# Antibody variants against a complement receptor type 2 Sushi domain

The target is a Sushi domain of mouse complement receptor type 2.

Target sequence: ILCPPPPPVRNGSHTGSFSENVPYGSTVTYTCDPSPEKGVSFTLIGEKTINCTTGSQKTGIWSGPAPYCVL

Starting antibody Fv, numbered sequentially along each chain: VH: QVQLVQSGAEVKKPGASVKVSCKASGYTFTEYYMNWVRQAPRQGLEWMGMILVEVGYIRYAQKFKDRVTMTRDTSTSTVYMELSSLRSEDTAVYYCARDNTRPQEQGLDYWGQGTLVTVSS VL: DIVMTQTPLSLSVTPGQPASISCRSSESLVTKNGVNFLYWYLHKPGQPPQLLIYLASNRFSGVPDRFSGSGSGTDFTLKISRVEAEDVGVYYCMQSGYDRLTFGGGTKVEIK

Predicted structure:
Amino acid sequence: ILCPPPPPVRNGSHTGSFSENVPYGSTVTYTCDPSPEKGVSFTLIGEKTINCTTGSQKTGIWSGPAPYCVL
Amino acid sequence: QVQLVQSGAEVKKPGASVKVSCKASGYTFTEYYMNWVRQAPRQGLEWMGMILVEVGYIRYAQKFKDRVTMTRDTSTSTVYMELSSLRSEDTAVYYCARDNTRPQEQGLDYWGQGTLVTVSS
Amino acid sequence: DIVMTQTPLSLSVTPGQPASISCRSSESLVTKNGVNFLYWYLHKPGQPPQLLIYLASNRFSGVPDRFSGSGSGTDFTLKISRVEAEDVGVYYCMQSGYDRLTFGGGTKVEIK
């Protein structure tokens, strides 16, 4: 059972694959990028970590949506 | 089924304000940005701003930042866009659009039907 | 703001022939991990805009396979392998690579 690549986040990244399906039970962690604007940083809103679970016996689903990286 | 239903057409005088609503259904309203995009006659699509519904985080297009206010009411699953100090060039169709971040289908995936705002003397 | 420039401004295409639309951004839209925050929309007369392509090259659900997106960084292309009458409208690219979104100026596609 595989999940699709974890959803990308604007102004951030995650630890998983960006191109390959991911095995059931895998965990990915999101981080926000440094802001190009001085004195301003991105803040992560939502769940920092999601894991590949089962929604049906035929497919893997991520436990939740990607977080947001906001100024 | 995801639906975005907007308020009806409005006719306004220059200098007035207009507030357009967008009622969402069929998904978890609080987990997504809602965007506002307009199109004036014979012009392209123009992004006005977005609101992340759960926390009320907002970004406005620079062109509109001094005249636009976006709000939400989670109890009615509704977002609002208010544009003040209206001018004739603000005559346009205004759309709300959901920003989907899930891996299968990303981008402005569902759009409201549009709200015509006419600004005339 | 990131400026999105589309060419051509309009196309007149014989049915069944290919069409190609270019979109160029003033800043790179690709991340270190190869993700391009670039999207294509079609705005047909009398309808709201509809999403065609997300993340540069992925077709949105229900979009026919004659539509394909390609490119990376600052240069992107939407191709229609065989233009049909239902494809008439204005095509827009859009970027979401930072905290504000911007659309290209649009490319009108007509049948000739």

All structures and binding changes here are computed predictions, not measurements.

## Heavy E31D + heavy D99E

Heavy E31 in CDR-H1 hydrogen-bonds through its backbone to target Y68, and heavy D99 in CDR-H3 grazes target R10. What happens when one acid shortens and the other lengthens?

Prediction: The pair is expected to destabilize the complex, so the starting design remains the baseline. Both charges are preserved, which suggests that length matters, but no reliable pose shows how.

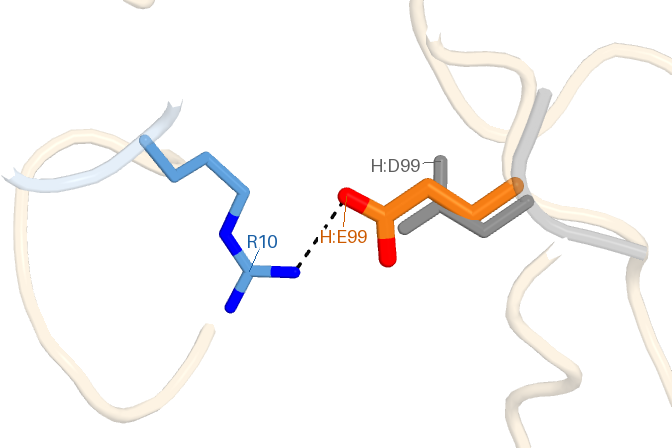
Heavy D99E beside target R10, with the old side chain gray, the new one orange and the target blue. Dashes in these pictures mark polar contacts in a single prediction; the text goes by what most predictions agree on, which may be fewer bonds.

## Heavy L52Y + light Y98W

Heavy L52 in CDR-H2 rests against target Y68, and light Y98 in CDR-L3 against target P36 and F42. How do larger, aromatic replacements fare?

Prediction: They are predicted to destabilize the complex greatly. Crowding is plausible, though the pose is too uncertain to confirm it.

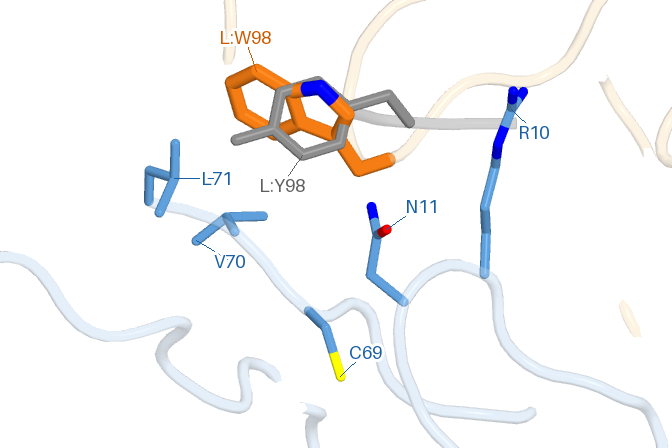
Light Y98W near target R10, N11 and V70, with the previous binder overlaid on the new pose.

## Light V35M + light D99Q

Light V35 in CDR-L1 sits against target P8 and F18, while light D99 in CDR-L3 meets target L71. What follows from lengthening both and removing the charge?

Prediction: Strong destabilization is expected. With no dependable pose, contacts cannot explain the result.

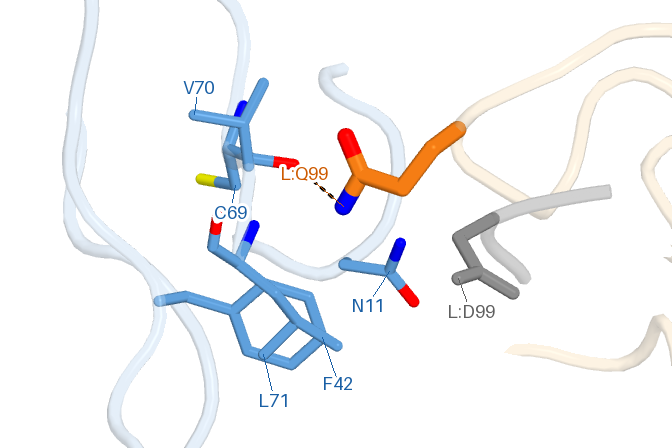
Light D99Q with target N11, F42 and L71.

## Light V35A + light G97R

Light V35 contacts target P8 and F18, and light G97 in CDR-L3 brushes target N11. What if the first shrinks and the second becomes arginine?

Prediction: This variant is predicted to stabilize the complex and becomes the baseline. Alanine keeps both contacts, and arginine lightly touches target R10 and N11. Light N33 and S96 gain hydrogen bonds to target H14 and R10, respectively, though some nearby packing is lost. The light-chain loops may settle more favorably, through either mutation or both.

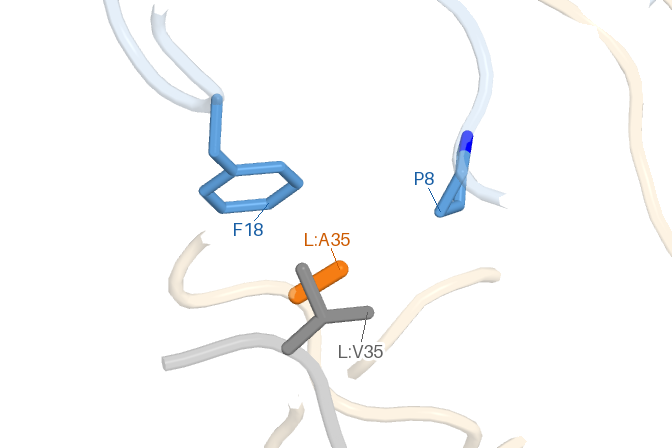
Light V35A beside target P8 and F18.

## Heavy Y32H + light F37N

Heavy Y32 in CDR-H1 skims target Y68, whereas light F37 in CDR-L1 lies across target P8, V9 and R10. How do smaller polar residues compare?

Prediction: The pair destabilizes the modelled complex. Neither new residue holds a contact, and the pose shifts, taking heavy Y33 from target Y68 to R10. Asparagine probably cannot replace the broad nonpolar face of phenylalanine.

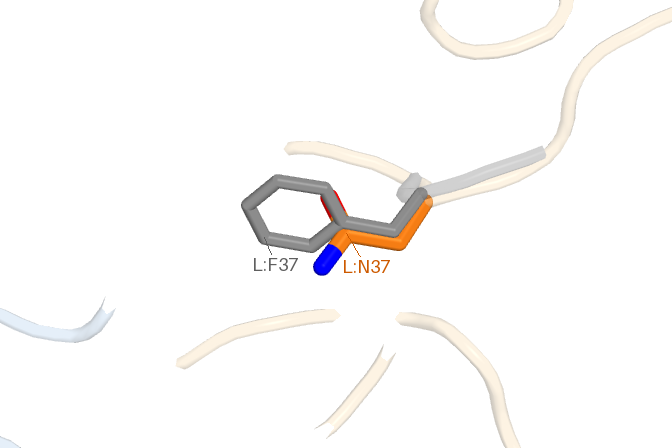
Light F37N, with the previous binder overlaid on the new pose.

## Heavy P103T + light T31N

Heavy P103 in CDR-H3 nestles against target P7 and W62, while light T31 in CDR-L1 has no lasting contact. What do threonine and asparagine bring?

Prediction: They are expected to stabilize the complex, and both join the baseline. Heavy T103 only grazes target P7, but neighboring heavy R102 gains hydrogen bonds to the target A66 backbone. Light N31 bonds to the target G12 backbone. Removing proline may let CDR-H3 adjust, while asparagine may reach a partner that threonine cannot.

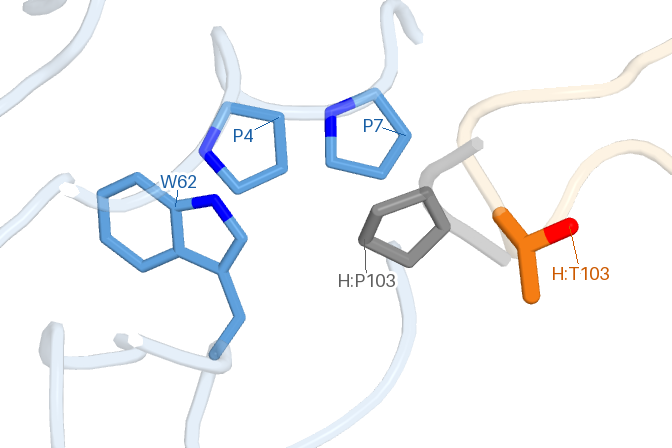
Heavy P103T with target P4, P7 and W62.

## Heavy M50W + light L55G

Heavy M50 in CDR-H2 just reaches target R10, and light L55 in CDR-L2 leans on target P8. What comes of enlarging one side chain and deleting the other?

Prediction: The mutations are predicted to destabilize the complex severely. Tryptophan makes only glancing contact with target R10 and V70, and glycine loses P8. The added bulk apparently does not repay the lost nonpolar packing.

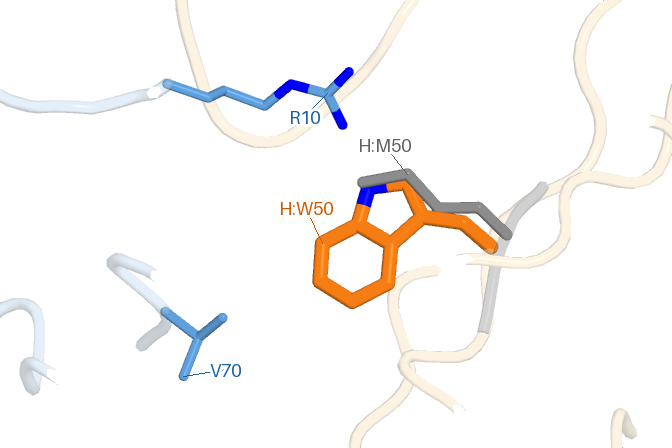
Heavy M50W near target R10 and V70.

## Heavy R102Q + heavy Q106P

In CDR-H3, heavy R102 lies against target P65 and Y68 and bonds to the A66 backbone. Heavy Q106 touches target P8 and bonds to its backbone. How does the loop take glutamine and proline?

Prediction: This variant is expected to destabilize the complex. Heavy Q102 keeps those contacts and adds a hydrogen bond to target Y68, but heavy P106 only brushes target P8. Proline cannot donate a hydrogen bond, making it the likelier cause.

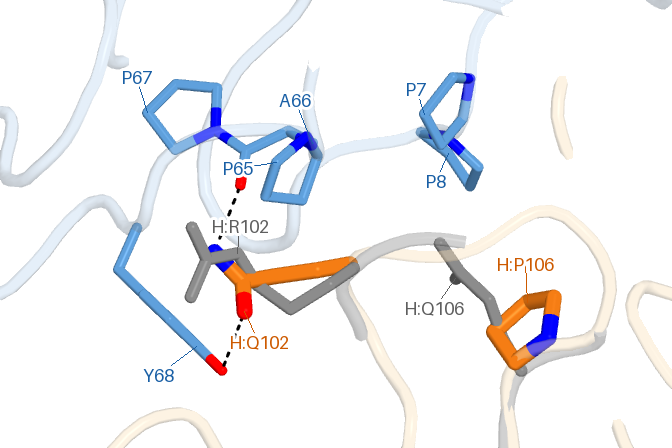
Heavy R102Q + heavy Q106P with target P8, P65, A66 and Y68.

## Heavy Q106V + light F37Y

Heavy Q106 and light F37 both meet target P8, and the phenylalanine also covers target V9 and R10. What do a short branched side chain and an added hydroxyl do?

Prediction: A large destabilization is predicted. Both positions lose their contacts, the pose moves, and heavy E31 and Y33 release target Y68. Valine lacks glutamine's hydrogen-bonding amide, and tyrosine's hydroxyl may not fit the site.

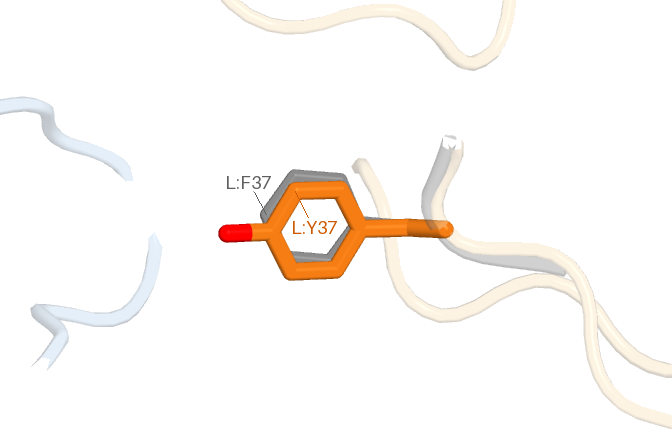
Light F37Y, with the previous binder overlaid on the new pose.

## Heavy Y57F + light F37H

Heavy Y57 in CDR-H2 covers target V70 and L71 and bonds to the L71 backbone. Light F37 spans target P8 to R10. What if both stay aromatic but change polarity?

Prediction: The modelled complex is strongly destabilized. Heavy F57 retains only target V70, and light H37 has no stable contact. A ring alone seems insufficient, with the first site likely needing its hydroxyl and the second a nonpolar face.

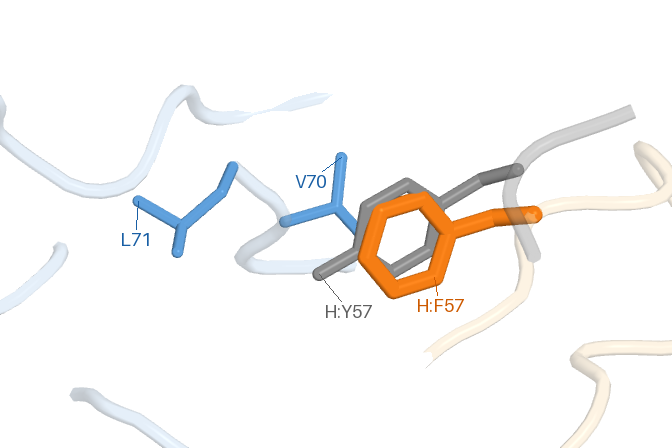
Heavy Y57F beside target V70 and L71.

## Heavy E54I + light Y98T

Heavy E54 in CDR-H2 has no consistent partner, and light Y98 now only skims target R10 and N11. What happens when the acid turns nonpolar and the ring gives way to threonine?

Prediction: The pair is predicted to stabilize the complex and enters the baseline. Isoleucine grazes target Y68, threonine keeps the faint contacts, and light D99 gains a salt bridge to target R10. A smaller neighbor may make room for that bridge, although neither mutation is tested alone.

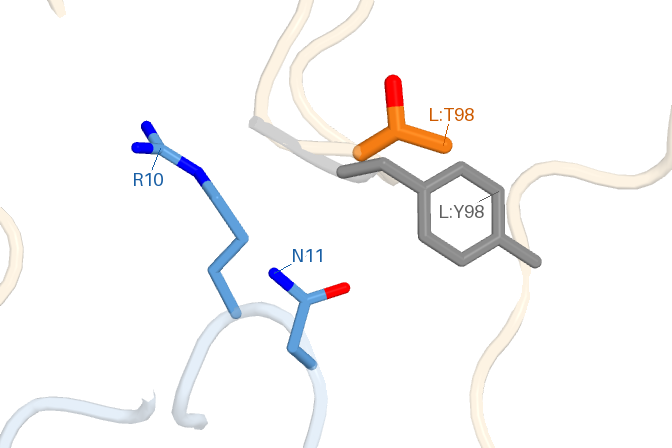
Light Y98T beside target R10 and N11.

## Heavy Y33F + heavy Q106R

Heavy Y33 in CDR-H1 presses against target Y68, while heavy Q106 bonds to the target P8 backbone. What is the effect of dropping a hydroxyl and adding a positive charge?

Prediction: Together they are expected to destabilize the complex. Phenylalanine still meets target Y68, but arginine finds no steady partner, and heavy R102 loses its backbone-to-backbone bond with target A66. A disturbed CDR-H3 is the likelier explanation.

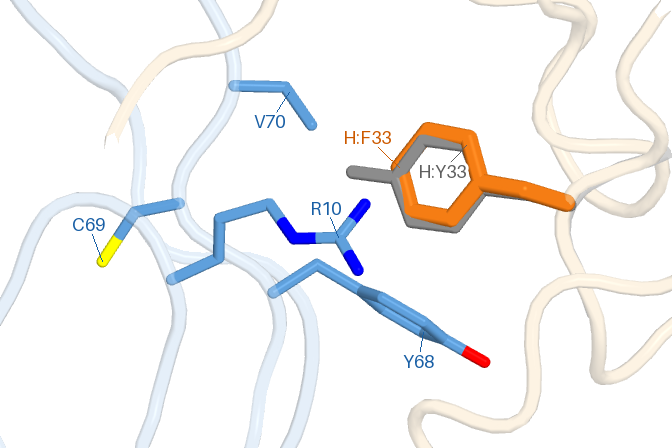
Heavy Y33F with target R10, Y68 and V70.

## Heavy R102I + heavy T103Y

Heavy R102 engages target P65, A66 and Y68, while heavy T103 brushes target P7. How do two more hydrophobic residues fare?

Prediction: They destabilize the computed complex. Both rest on target P65, but arginine's side-chain hydrogen bonds disappear, as do those from heavy Q104 and Q106 to the target P5 and P8 backbones. A new salt bridge from heavy E105 to target R10 apparently does not compensate.

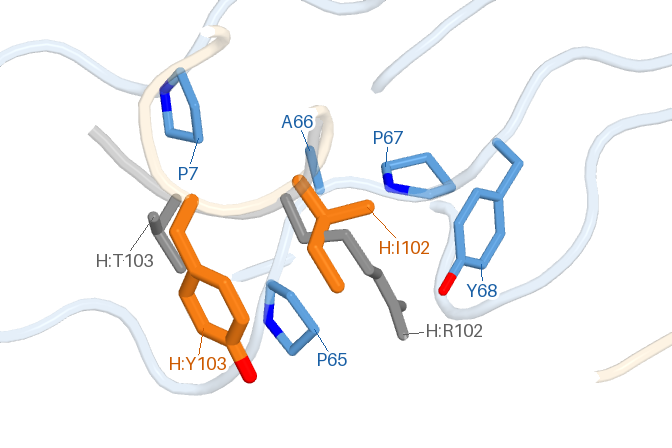
Heavy R102I + heavy T103Y with target P7, P65, A66 and Y68.

## Heavy V55Y + heavy Q106V

Heavy V55 in CDR-H2 lightly touches target I45, and heavy Q106 holds target P8. What if the first grows and the second shortens?

Prediction: This variant is predicted to destabilize the complex sharply. Tyrosine settles against target I45 and Y68, but valine leaves P8, as does light A35. Losses around that proline and along CDR-H3 probably outweigh the new packing.

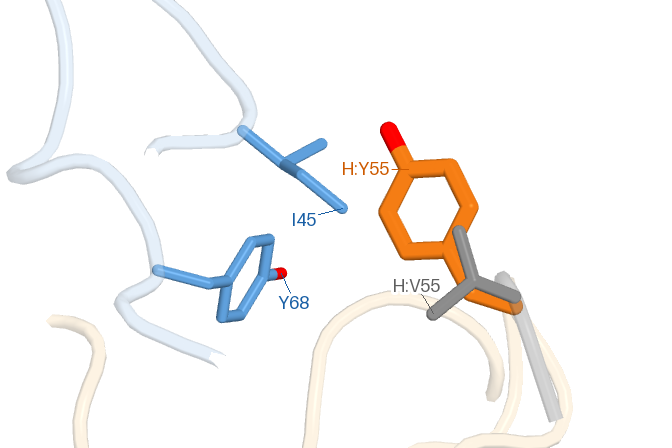
Heavy V55Y beside target I45 and Y68.

## Heavy R59N + heavy R102I

Heavy R59 in CDR-H2 forms a salt bridge with target E37, and heavy R102 hydrogen-bonds to target A66 and Y68. What happens without these two arginines?

Prediction: Computed stability is essentially unchanged, and the baseline stays. The salt bridge goes, while isoleucine keeps the backbone-to-backbone bond with target A66 and the packing against P65 and Y68. Both arginines therefore look replaceable, which points toward heavy T103Y as the problem in the earlier pairing.

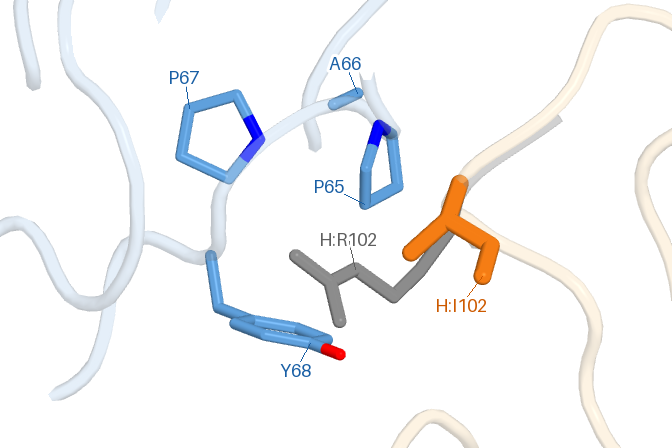
Heavy R102I with target P65, A66 and Y68.

## Heavy Y57V + light L55W

Heavy Y57 contacts target V70 and L71, and light L55 meets target P8. What results from removing a ring at one site and adding one at the other?

Prediction: The exchange is expected to destabilize the complex. Valine loses target L71, including the hydrogen bond. Tryptophan reaches target P8 and F18, but heavy Q106 no longer lies against P8. Either loss could be responsible.

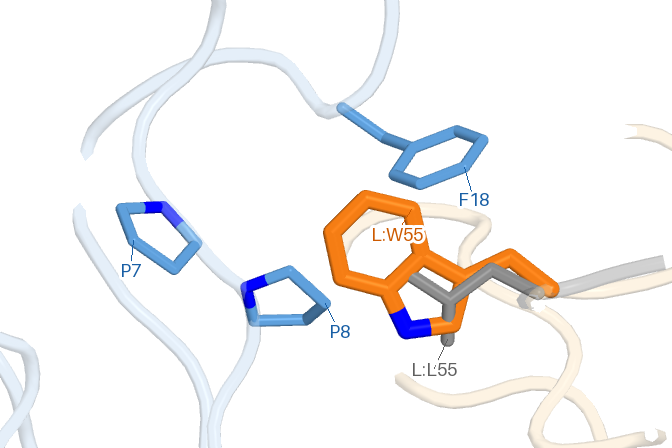
Light L55W with target P7, P8 and F18.

## What this target wants from a binder

The best design carries heavy E54I + heavy P103T + light T31N + light V35A + light G97R + light Y98T. It is predicted to form a far more stable complex than the starting design, with a confidently modelled interface.

Its sequence: VH: QVQLVQSGAEVKKPGASVKVSCKASGYTFTEYYMNWVRQAPRQGLEWMGMILVIVGYIRYAQKFKDRVTMTRDTSTSTVYMELSSLRSEDTAVYYCARDNTRTQEQGLDYWGQGTLVTVSS VL: DIVMTQTPLSLSVTPGQPASISCRSSESLVNKNGANFLYWYLHKPGQPPQLLIYLASNRFSGVPDRFSGSGSGTDFTLKISRVEAEDVGVYYCMQSRTDRLTFGGGTKVEIK

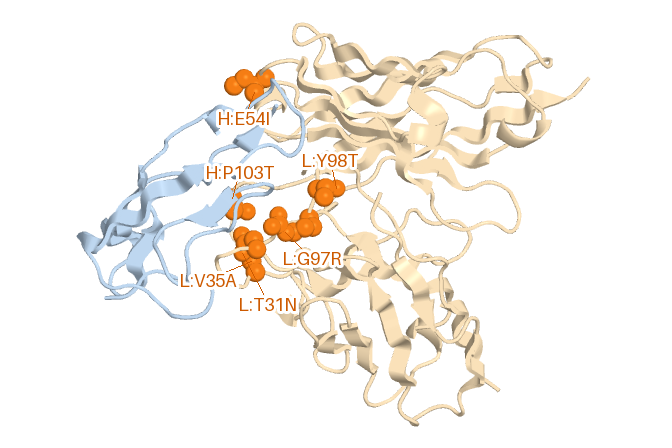
The whole final complex, with the target pale blue, the binder pale orange and mutated side chains as orange spheres.

Because every variant pairs two mutations, preferences at single positions are inferences. Around target P8, the predictions favor nonpolar packing from light F37, L55 and a small A35, with the amide of heavy Q106 bonding to the target backbone. Near the target's C-terminus, they favor heavy Y33 and L52 against target Y68, and a tyrosine at heavy 57 that both covers target V70 and bonds to L71.

Polar partners complete the modelled interface. Heavy D99 and light D99 both form salt bridges with target R10, and light R97 pairs with target D33. Light N31, light N33 and heavy Q104 offer amides to the target backbone. At heavy 102, packing and backbone pairing seem to matter more than charge.

The predictions disfavor replacing light F37, heavy Q106 or heavy Y57, since every variant that does so fares worse. They also favor threonine over large rings at light 98 and heavy 103, and give no support to adding bulk at the expense of existing hydrogen bonds.